Exploring an antibody interface with the inhibitor I9 domain of SBT3.1

A surface that mixes oily side chains with charges and exposed backbone poses a chemical problem: a binder must cover the nonpolar parts without stranding polar groups away from water. The target here, the inhibitor I9 domain of the subtilisin-like protease SBT3.1 from Arabidopsis thaliana, presented such a surface to an antibody Fv.

Target sequence: VYIFYLGERKHDDPNLVTQSHLEILKSVLGSEEATNKSMVYSYHHGFSGFAAKLKPAEAEKLKKHPEVIILLENRK

Starting heavy and light chains: VH: QVQLVQSGAEVKKPGASVKVSCKAFGYTFNILEFHWVRQAPGQGLEWVGWIVEFTGNTRYAQKFQGRVTMTRDTSISTAYMELSRLRSDDTAVYYCARTSESNPDALGSWGQGTMVTVSS VL: DIQMTQSPSSVSASVGDRVTIACQASQYIYNYLNWYQQRPGKAPQLLIYAASNLQSGVPSRFSGSGSGTDFTLTINSLQPEDFATYYCQQSYSSSWTFGGGTKLEIK

Predicted structure:
């Protein structure tokens, strides 16, 4: 599981924040089905970020996404 | 599980300040919020605010704006709440609580509480 | 701030009874509603999150329902250990708020 920090949230509505996370993840995985299987948690209160189950290659690709600020360490 | 251990009880005079600490055990992961919630004797729960461990960003309930300061030291997984210009109606148990990576919308972990008594 | 109104403020019931506690939000909060139990002298503990999901370790006699503005906590077959105060709390906005609480007394 990889955790991505996206900065400050851009919407007061947590559903819109989560939707934006799903769109970012989908841009790498290519389908809603793959995205829904991959998304673990959406962080939308004090900051914008999400946790996803990804292959290492997918995580590297997502790390390059313009909205991703930091790929955080996977904490087990 | 995450465990939260708070500093000991405090007795203060009106006009003073108090600083309560909350140390997290179990893992250190700095993207989550510490929340502070107080409870006056015989009364309900009152949300005071949160601090994001990673950024230090805070949000305070309007009632406490200007009197509360929340800080953290990420190197020791510890959050702090300081309340200034204390009044007798600030007498309460002050809890820290935390969300988790797996449930960021609810307070799944709570400290034992710190009694703060404000009296002359 | 989103105001959370709980009713009743207190209730007395017998072991085995079914108890229902209501919580109303002052605006639409979808399912961003949690329930906590607080036994006397103890810190609160999470019971239910996202309106209807039981926290791990919570007995199945507890259930939550509702969405939008109207929410309910139900305890089926009340047990002596359920003597406590129950709080709802919204996490929809960045400023979290609790309901006023419902004290459950067992006859």
């Amino acid at each position: 599981v990889y955790i991505f920090y996206l900065g400050e949230r851009k919407h007061d509505d947590p559903n819109l924040v989560t939707q934006s996370h799903l769109e970012i993840l989908k841009s790498v995985l290519g389908s809603e089905e793959a995205t829904n299987k991959s998304m673990v948690y959406s962080y939308h209160h004090g900051f914008s970020g999400f946790a996803a189950k990804l292959k290492p290659a997918e995580a590297e690709k997502l790390k390059k996404h313009p909205e991703v600020i930091i790929l955080l360490e996977n904490r087990k | 599980q995450v465990q939260l251990v708070q500093s000991g009880a405090e007795v203060k005079k009106p006009g003073a300040s108090v600083k309560v600490s909350c140390k997290a055990f179990g893992y250190t992961f700095n993207i989550l919020e510490f929340h502070w919630v107080r409870q006056a004797p015989g009364q309900g729960l009152e949300w005071v605010g949160w601090i994001v461990e990673f950024t230090g960003n805070t949000r305070y309930a309007q009632k406490f704006q200007g009197r509360v300061t929340m800080t953290r030291d990420t190197s020791i997984s510890t959050a702090y709440m300081e309340l200034s210009r204390l009044r007798s109606d600030d007498t309460a148990v002050y809890y820290c609580a935390r969300t988790s990576e797996s449930n960021p919308d609810a307070l799944g972990s709570w400290g034992q509480g710190t009694m703060v008594t404000v009296s002359s | 701030d989103i105001q959370m109104t709980q009713s009743p403020s207190s209730v007395s019931a017998s072991v085995g009874d079914r108890v229902t506690i209501a919580c109303q939000a002052s605006q639409y909060i979808y399912n961003y509603l949690n329930w906590y139990q607080q036994r006397p002298g103890k810190a609160p503990q999470l019971l239910i999150y996202a309106a209807s999901n039981l926290q791990s370790g919570v007995p199945s006699r507890f259930s939550g329902s509702g969405s939008g503005t109207d929410f309910t906590l139900t305890i089926n077959s009340l047990q002596p250990e359920d003597f406590a105060t129950y709080y709802c709390q919204q996490s929809y906005s960045s400023s979290w708020t609790f309901g006023g609480g419902t004290k459950l007394e067992i006859k």

All structures and effects on binding were computational predictions, not measurements. Residues are numbered sequentially along each chain, without an antibody numbering scheme.

In the starting model, the heavy chain lay across target strand residues including Ile3, Tyr41, Tyr43, Phe47 and Leu72. The light chain met target Asp13, Pro14 and Asn15, and both chains reached the target loop carrying His44 and His45. This design was the first running best.

The first step changed heavy phenylalanine 29 to leucine and heavy isoleucine 31 to phenylalanine, both in CDR-H1. Phe29 had rested on target Ile3, and Ile31 on target Tyr43, Phe47 and Leu72. In the prediction, the variant looked like neither a better nor a worse binder than the running best, and it was set aside. Leu29 only grazed target Glu73 and Arg75, while Phe31 kept the isoleucine's partners and added Ile3. One position may simply have taken over the other's work.

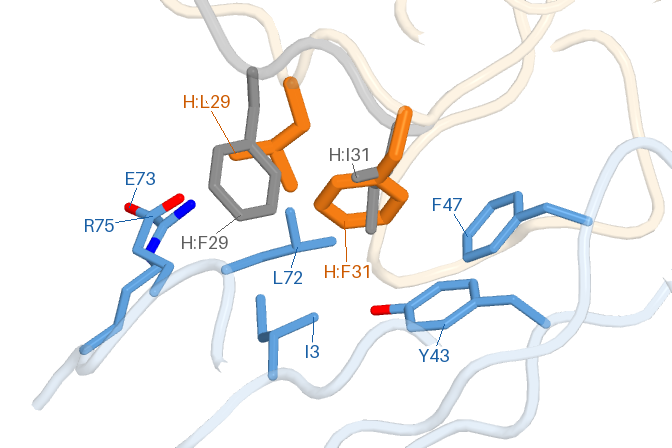
Heavy phenylalanine 29 to leucine and isoleucine 31 to phenylalanine, with old side chains gray, new ones orange, and target residues including Ile3, Phe47 and Leu72 blue. Only one of the repeated predictions is pictured each time, with dashes for its possible hydrogen bonds; the text follows the consensus of the predictions, so the two can differ.

The second step changed heavy serine 102 to phenylalanine in CDR-H3 and light serine 93 to tyrosine in CDR-L3. Ser102 had lain against target Tyr41, and Ser93 had brushed target His45. Against the running best, predicted binding came out worse. Phe102 stayed on Tyr41 and added a backbone hydrogen bond, but Tyr93 found no lasting partner, and heavy Phe54 lost target Ile70. These contacts did not clearly explain the decline.

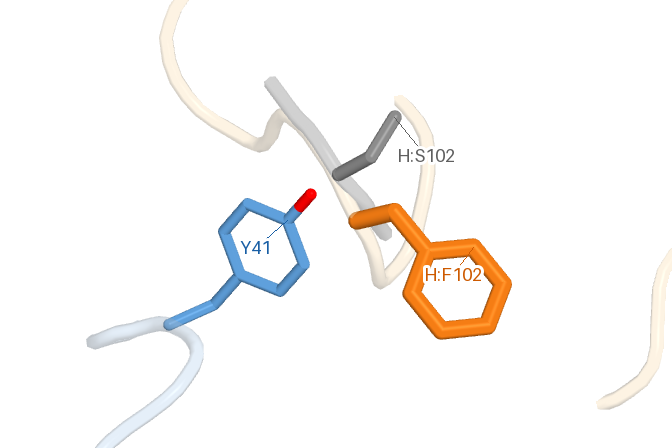
Heavy serine 102 to phenylalanine, beside target Tyr41.

Next came heavy valine 52 to phenylalanine and heavy phenylalanine 54 to aspartate, in CDR-H2. Val52 had sat against target Gly46, and Phe54 against target Tyr5 and Ile70. Given these substitutions, the variant was expected to fall far short of the running best in binding. It could not be placed reliably on the target. A ring may have been too bulky at 52, or a charge unwelcome on the nonpolar surface facing 54.

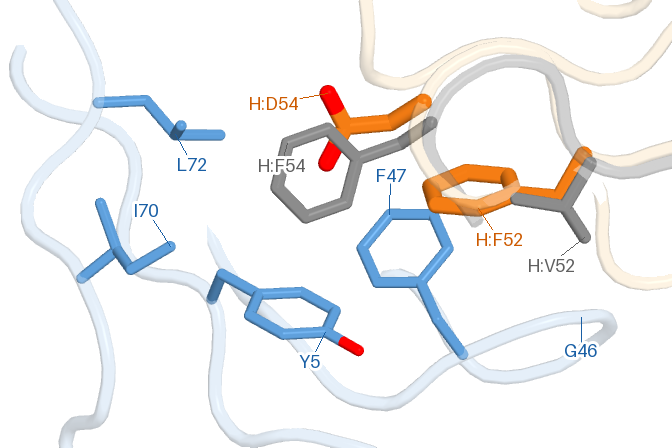
Heavy valine 52 to phenylalanine and phenylalanine 54 to aspartate, laid onto the earlier pose near target Tyr5, Gly46 and Ile70.

The fourth step changed heavy serine 102 to tyrosine and heavy proline 104 to glutamine. These CDR-H3 residues had touched target Tyr41 and Tyr43, respectively. The modelled variant looked like a better binder and became the running best. Tyr102 covered target Val40 and Tyr41. Gln104 lay against target Tyr41, Tyr43 and His45, made a backbone hydrogen bond to Tyr41, and hydrogen bonded to the backbone of target His44 and His45. Heavy Glu101 also gained a salt bridge with target Arg75. Proline cannot donate hydrogen bonds, whereas glutamine can do so from both backbone and side chain. That plausibly helped, although its share could not be separated from the tyrosine's.

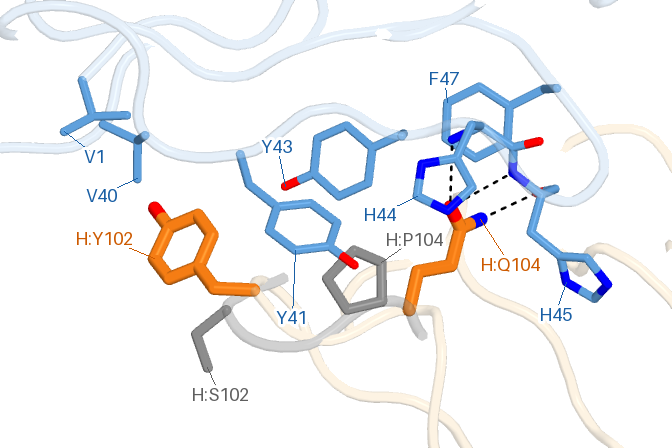
Heavy serine 102 to tyrosine and proline 104 to glutamine, with target Val40, Tyr41, Tyr43, His44 and His45.

The fifth step returned heavy glutamine 104 to proline and changed light tyrosine 32 to asparagine in CDR-L1. Gln104 had held the network just described, while Tyr32 had covered target Pro14 and Asn15 and hydrogen bonded to the latter. Computed binding was far worse than for the running best. No dependable pose emerged, perhaps because two separate footholds had been removed at once.

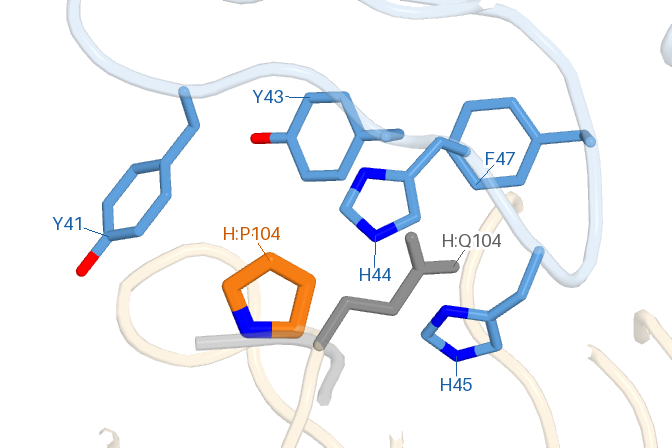
Heavy glutamine 104 to proline, with target Tyr41, Tyr43, His44 and His45.

The sixth step changed heavy tyrosine 102 to aspartate and light tryptophan 96 to glutamine. Tyr102 had covered target Val40 and Tyr41, and Trp96, in CDR-L3, had both pressed against and hydrogen bonded to target His45. With this pair, the variant was expected to bind less well than the running best. Asp102 scarcely reached Tyr41, Gln96 scarcely reached His45, and heavy Glu101 lost its backbone hydrogen bond to target Tyr43. The smaller polar groups probably could not replace the rings' packing.

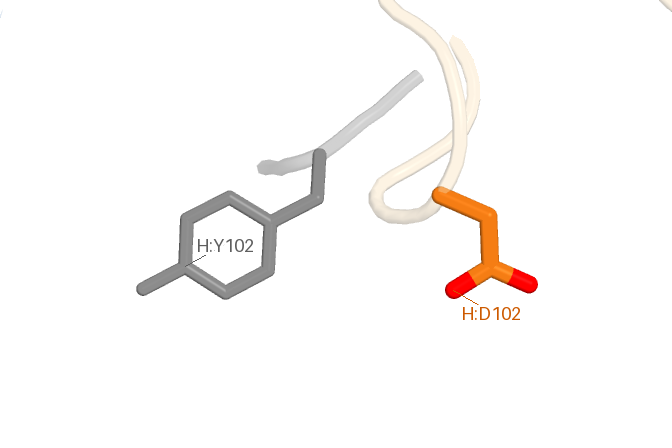
Heavy tyrosine 102 to aspartate, with the old binder laid onto the new pose.

Then came heavy isoleucine 31 to valine and heavy histidine 35 to asparagine. Ile31 had contacted target Phe47 and Leu72, while His35 had only skimmed target His45. The variant looked about as good a predicted binder as the running best, which stayed in place. Val31 kept both nonpolar partners and Asn35 remained marginal, which may explain why little changed overall despite some packing lost elsewhere.

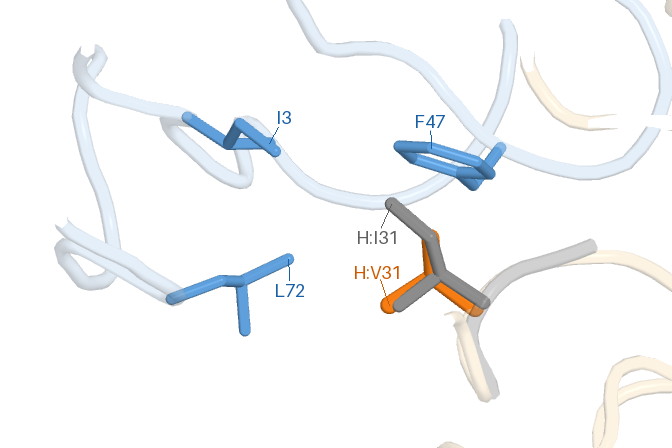
Heavy isoleucine 31 to valine, with target Ile3, Phe47 and Leu72.

The eighth step changed heavy asparagine 57 to tyrosine in CDR-H2 and light serine 93 to asparagine. The old residues had made glancing contact with target Gly46 and His45, respectively. Compared with the running best, modelled binding was worse. Asn93 stayed peripheral, but Tyr57 reached target Phe47 and the pose shifted, with heavy Ile31 leaving target Phe47 and Leu72 for Ile3. The new contact may have come at the price of a better arrangement.

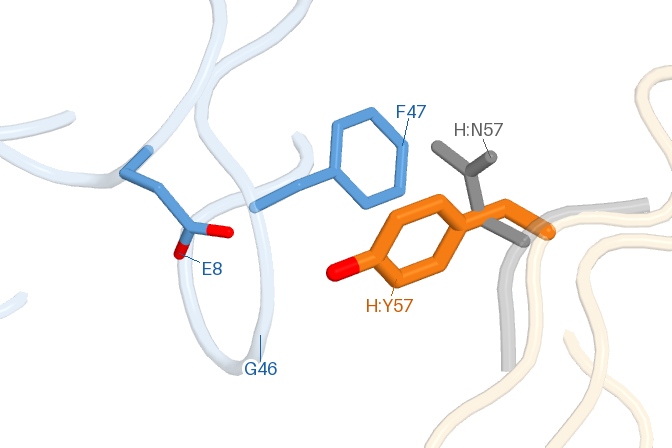
Heavy asparagine 57 to tyrosine, with the old binder laid onto the new pose near target Glu8, Gly46 and Phe47.

The ninth step changed heavy asparagine 103 to threonine and light tyrosine 92 to asparagine. Asn103 had hardly met target Tyr41, whereas Tyr92, in CDR-L3, had lain over target Asp13 and Pro14. Given both changes, binding was expected to fall far below that of the running best. The pose was too uncertain to read. Losing the tyrosine seemed the likelier cause, though threonine might also have altered the shape of CDR-H3.

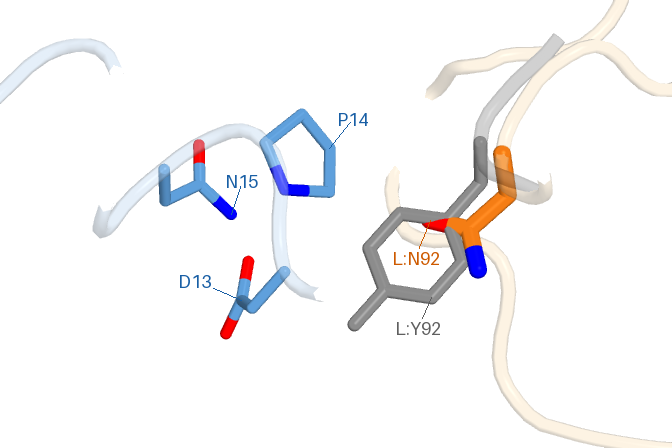
Light tyrosine 92 to asparagine, with target Asp13, Pro14 and Asn15.

The tenth step changed heavy valine 52 to asparagine and light tryptophan 96 to threonine, residues that had engaged target Gly46 and His45, respectively. In the model, this looked like a worse binder than the running best. Asn52 merely brushed target Phe47, Thr96 had no consistent contact, and heavy Glu33 came away from His45. The fit around this target loop had probably loosened.

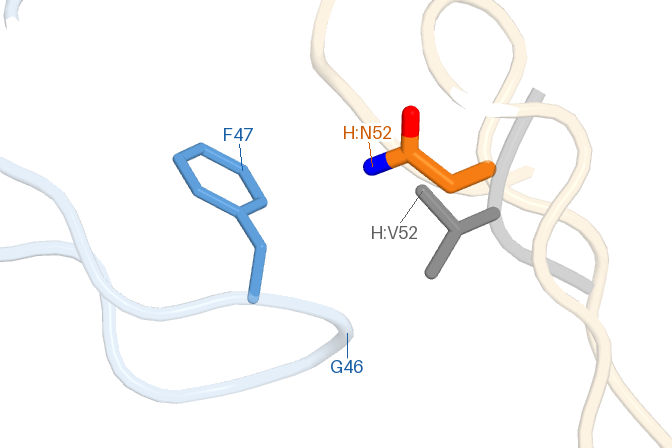
Heavy valine 52 to asparagine, with target Gly46 and Phe47.

The next pair was heavy phenylalanine 29 to tryptophan and heavy asparagine 103 to methionine. In the running best, Phe29 had touched target Ile3 and Tyr43, and Asn103 had grazed target Tyr41. Predicted binding came out roughly equivalent, and neither substitution was kept. Trp29 retained only Ile3 and Met103 remained at the margin, so the added bulk apparently found no useful surface.

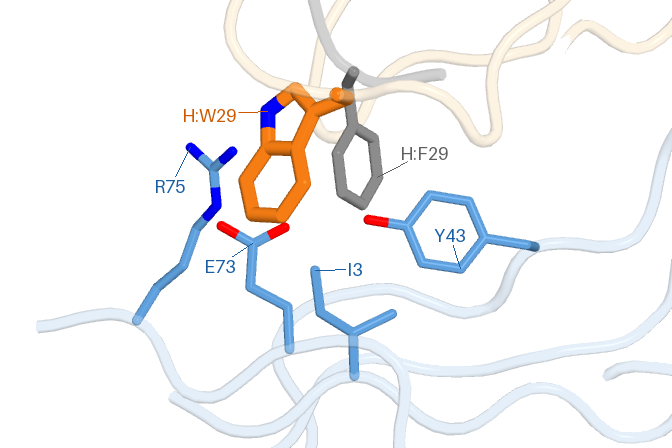
Heavy phenylalanine 29 to tryptophan, with target Ile3, Tyr43, Glu73 and Arg75.

The twelfth step changed heavy glutamate 101 to aspartate and light tryptophan 96 to phenylalanine. Glu101 had made a backbone hydrogen bond to target Tyr43 and lain against target Arg75 in a salt bridge, while Trp96 had held target His45 through packing and a hydrogen bond. Given these substitutions, the variant was expected to surpass the running best in binding, and it took its place. Asp101 kept only the backbone bond in this model, and Phe96 only the packing. Elsewhere, heavy Thr28 gained packing with Arg75 and heavy Val52 with target Phe47. The smaller side chains may have let neighbours settle, but the contacts gave no clear explanation. Alongside the glutamine and threonine variants, this suggested that a ring at light 96 mattered more than its hydrogen bond.

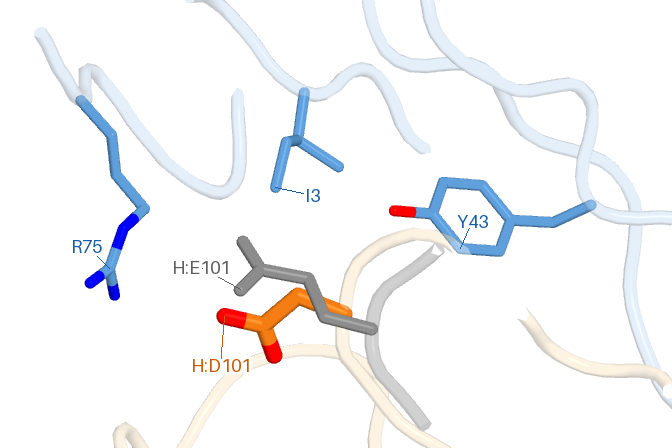
Heavy glutamate 101 to aspartate, with target Ile3, Tyr43 and Arg75.

The thirteenth step again changed heavy phenylalanine 29 to leucine and heavy isoleucine 31 to phenylalanine. By now Phe29 had no stable target contact, while Ile31 still met target Phe47 and Leu72. The variant looked like a better binder in the prediction and became the running best. Leu29 settled against target Ile3 and Arg75, Phe31 kept Phe47 and Leu72, and the light chain gained packing with target Asp13 and His45. The same pair had made little difference in the first step, when Phe29 was already engaged. Here leucine replaced an idle residue, which may be why the surrounding design changed the result.

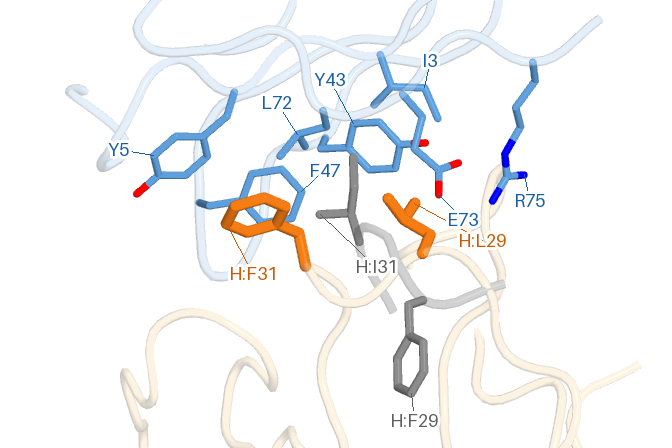
Heavy phenylalanine 29 to leucine and isoleucine 31 to phenylalanine, with target Ile3, Phe47, Leu72 and Arg75.

The fourteenth step changed light tyrosine 30 to valine in CDR-L1 and light tyrosine 92 to leucine. Tyr30 had skimmed target Asn15, while Tyr92 had covered target Asp13 and Pro14 and hydrogen bonded to Asp13. Relative to the running best, computed binding was far worse. Val30 stayed marginal, Leu92 kept only Pro14, and light Tyr32 lost its packing against Asn15. Together with the asparagine variant, this suggested that position 92 needed tyrosine's combination of a broad ring and a polar tip.

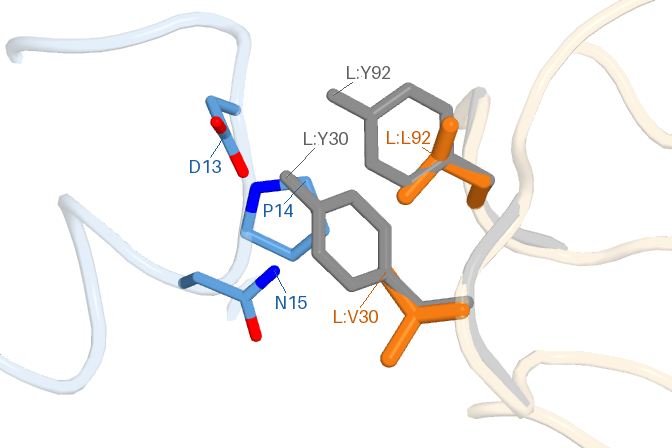
Light tyrosine 30 to valine and tyrosine 92 to leucine, with target Asp13, Pro14 and Asn15.

The fifteenth step changed heavy leucine 29 to lysine and heavy phenylalanine 31 to methionine. Leu29 had rested on target Ile3 and Arg75, and Phe31 on target Phe47 and Leu72. With these changes, the variant was expected to bind far less well than the running best. Met31 kept both partners and added Ile3. Lys29 left Ile3 and formed a salt bridge with target Glu73, but also sat close to the positive Arg75. Hydrogen bonds from heavy Asp105 to target His45 and from light Ser94 to target Arg9 disappeared. Charge repulsion, loss of the ring, or both may have outweighed the new salt bridge.

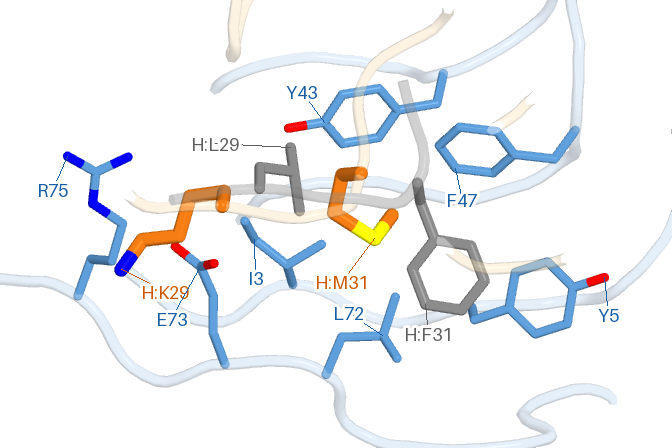
Heavy leucine 29 to lysine and phenylalanine 31 to methionine, with target Ile3, Phe47, Leu72, Glu73 and Arg75.

The sixteenth step changed light tyrosine 32 to asparagine and light serine 91 to asparagine. Tyr32 had held target Pro14 and Asn15, and Ser91, in CDR-L3, had made a backbone hydrogen bond to target His45. The variant looked like a far worse predicted binder than the running best and had no trustworthy placement. Both variants carrying light Asn32 behaved this way, which pointed to the lost tyrosine, although neither tested it alone.

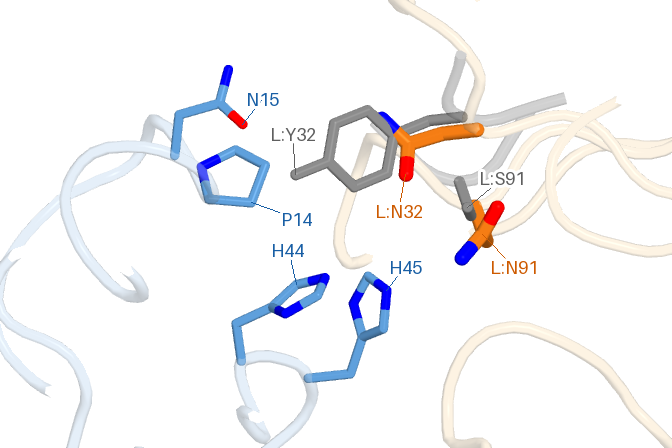
Light tyrosine 32 to asparagine and serine 91 to asparagine, with target Pro14, Asn15, His44 and His45.

The overall best design came from the thirteenth step. It carried heavy Leu29, Phe31, Asp101, Tyr102 and Gln104 together with light Phe96, and was predicted to bind far better than the start, with a confidently modelled interface.

Final heavy and light chains: VH: QVQLVQSGAEVKKPGASVKVSCKAFGYTLNFLEFHWVRQAPGQGLEWVGWIVEFTGNTRYAQKFQGRVTMTRDTSISTAYMELSRLRSDDTAVYYCARTSDYNQDALGSWGQGTMVTVSS VL: DIQMTQSPSSVSASVGDRVTIACQASQYIYNYLNWYQQRPGKAPQLLIYAASNLQSGVPSRFSGSGSGTDFTLTINSLQPEDFATYYCQQSYSSSFTFGGGTKLEIK

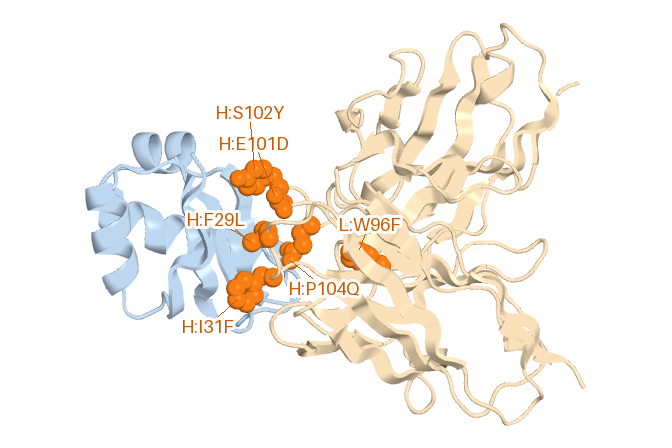
The whole final complex, with the target pale blue, the binder pale orange, and side chains that differ from the start as orange spheres.

Because substitutions always came in pairs, preferences at single positions remained inferences. In CDR-H3, the predictions favored tyrosine at heavy 102 over target Val40, Tyr41 and Ala51, and glutamine at heavy 104 to hydrogen bond with the backbone of target His44 and His45. Acidic residues flanked them: heavy Asp105 bonded to both histidines, and heavy Asp101 formed a salt bridge with target Arg75 in the final model. The target's strand surface was best served by nonpolar side chains, with heavy Leu29 on Ile3 and heavy Phe31 on Phe47 and Leu72, while compact heavy Val52 suited target Gly46.

On the light chain, the predictions favored tyrosines at 32 and 92 around target Asp13, Pro14 and Asn15, and an aromatic ring at 96 against target His45. They argued against trading these rings for smaller polar or aliphatic side chains, placing a positive charge beside target Arg75, and adding bulk at heavy 52 or 57 near target Gly46.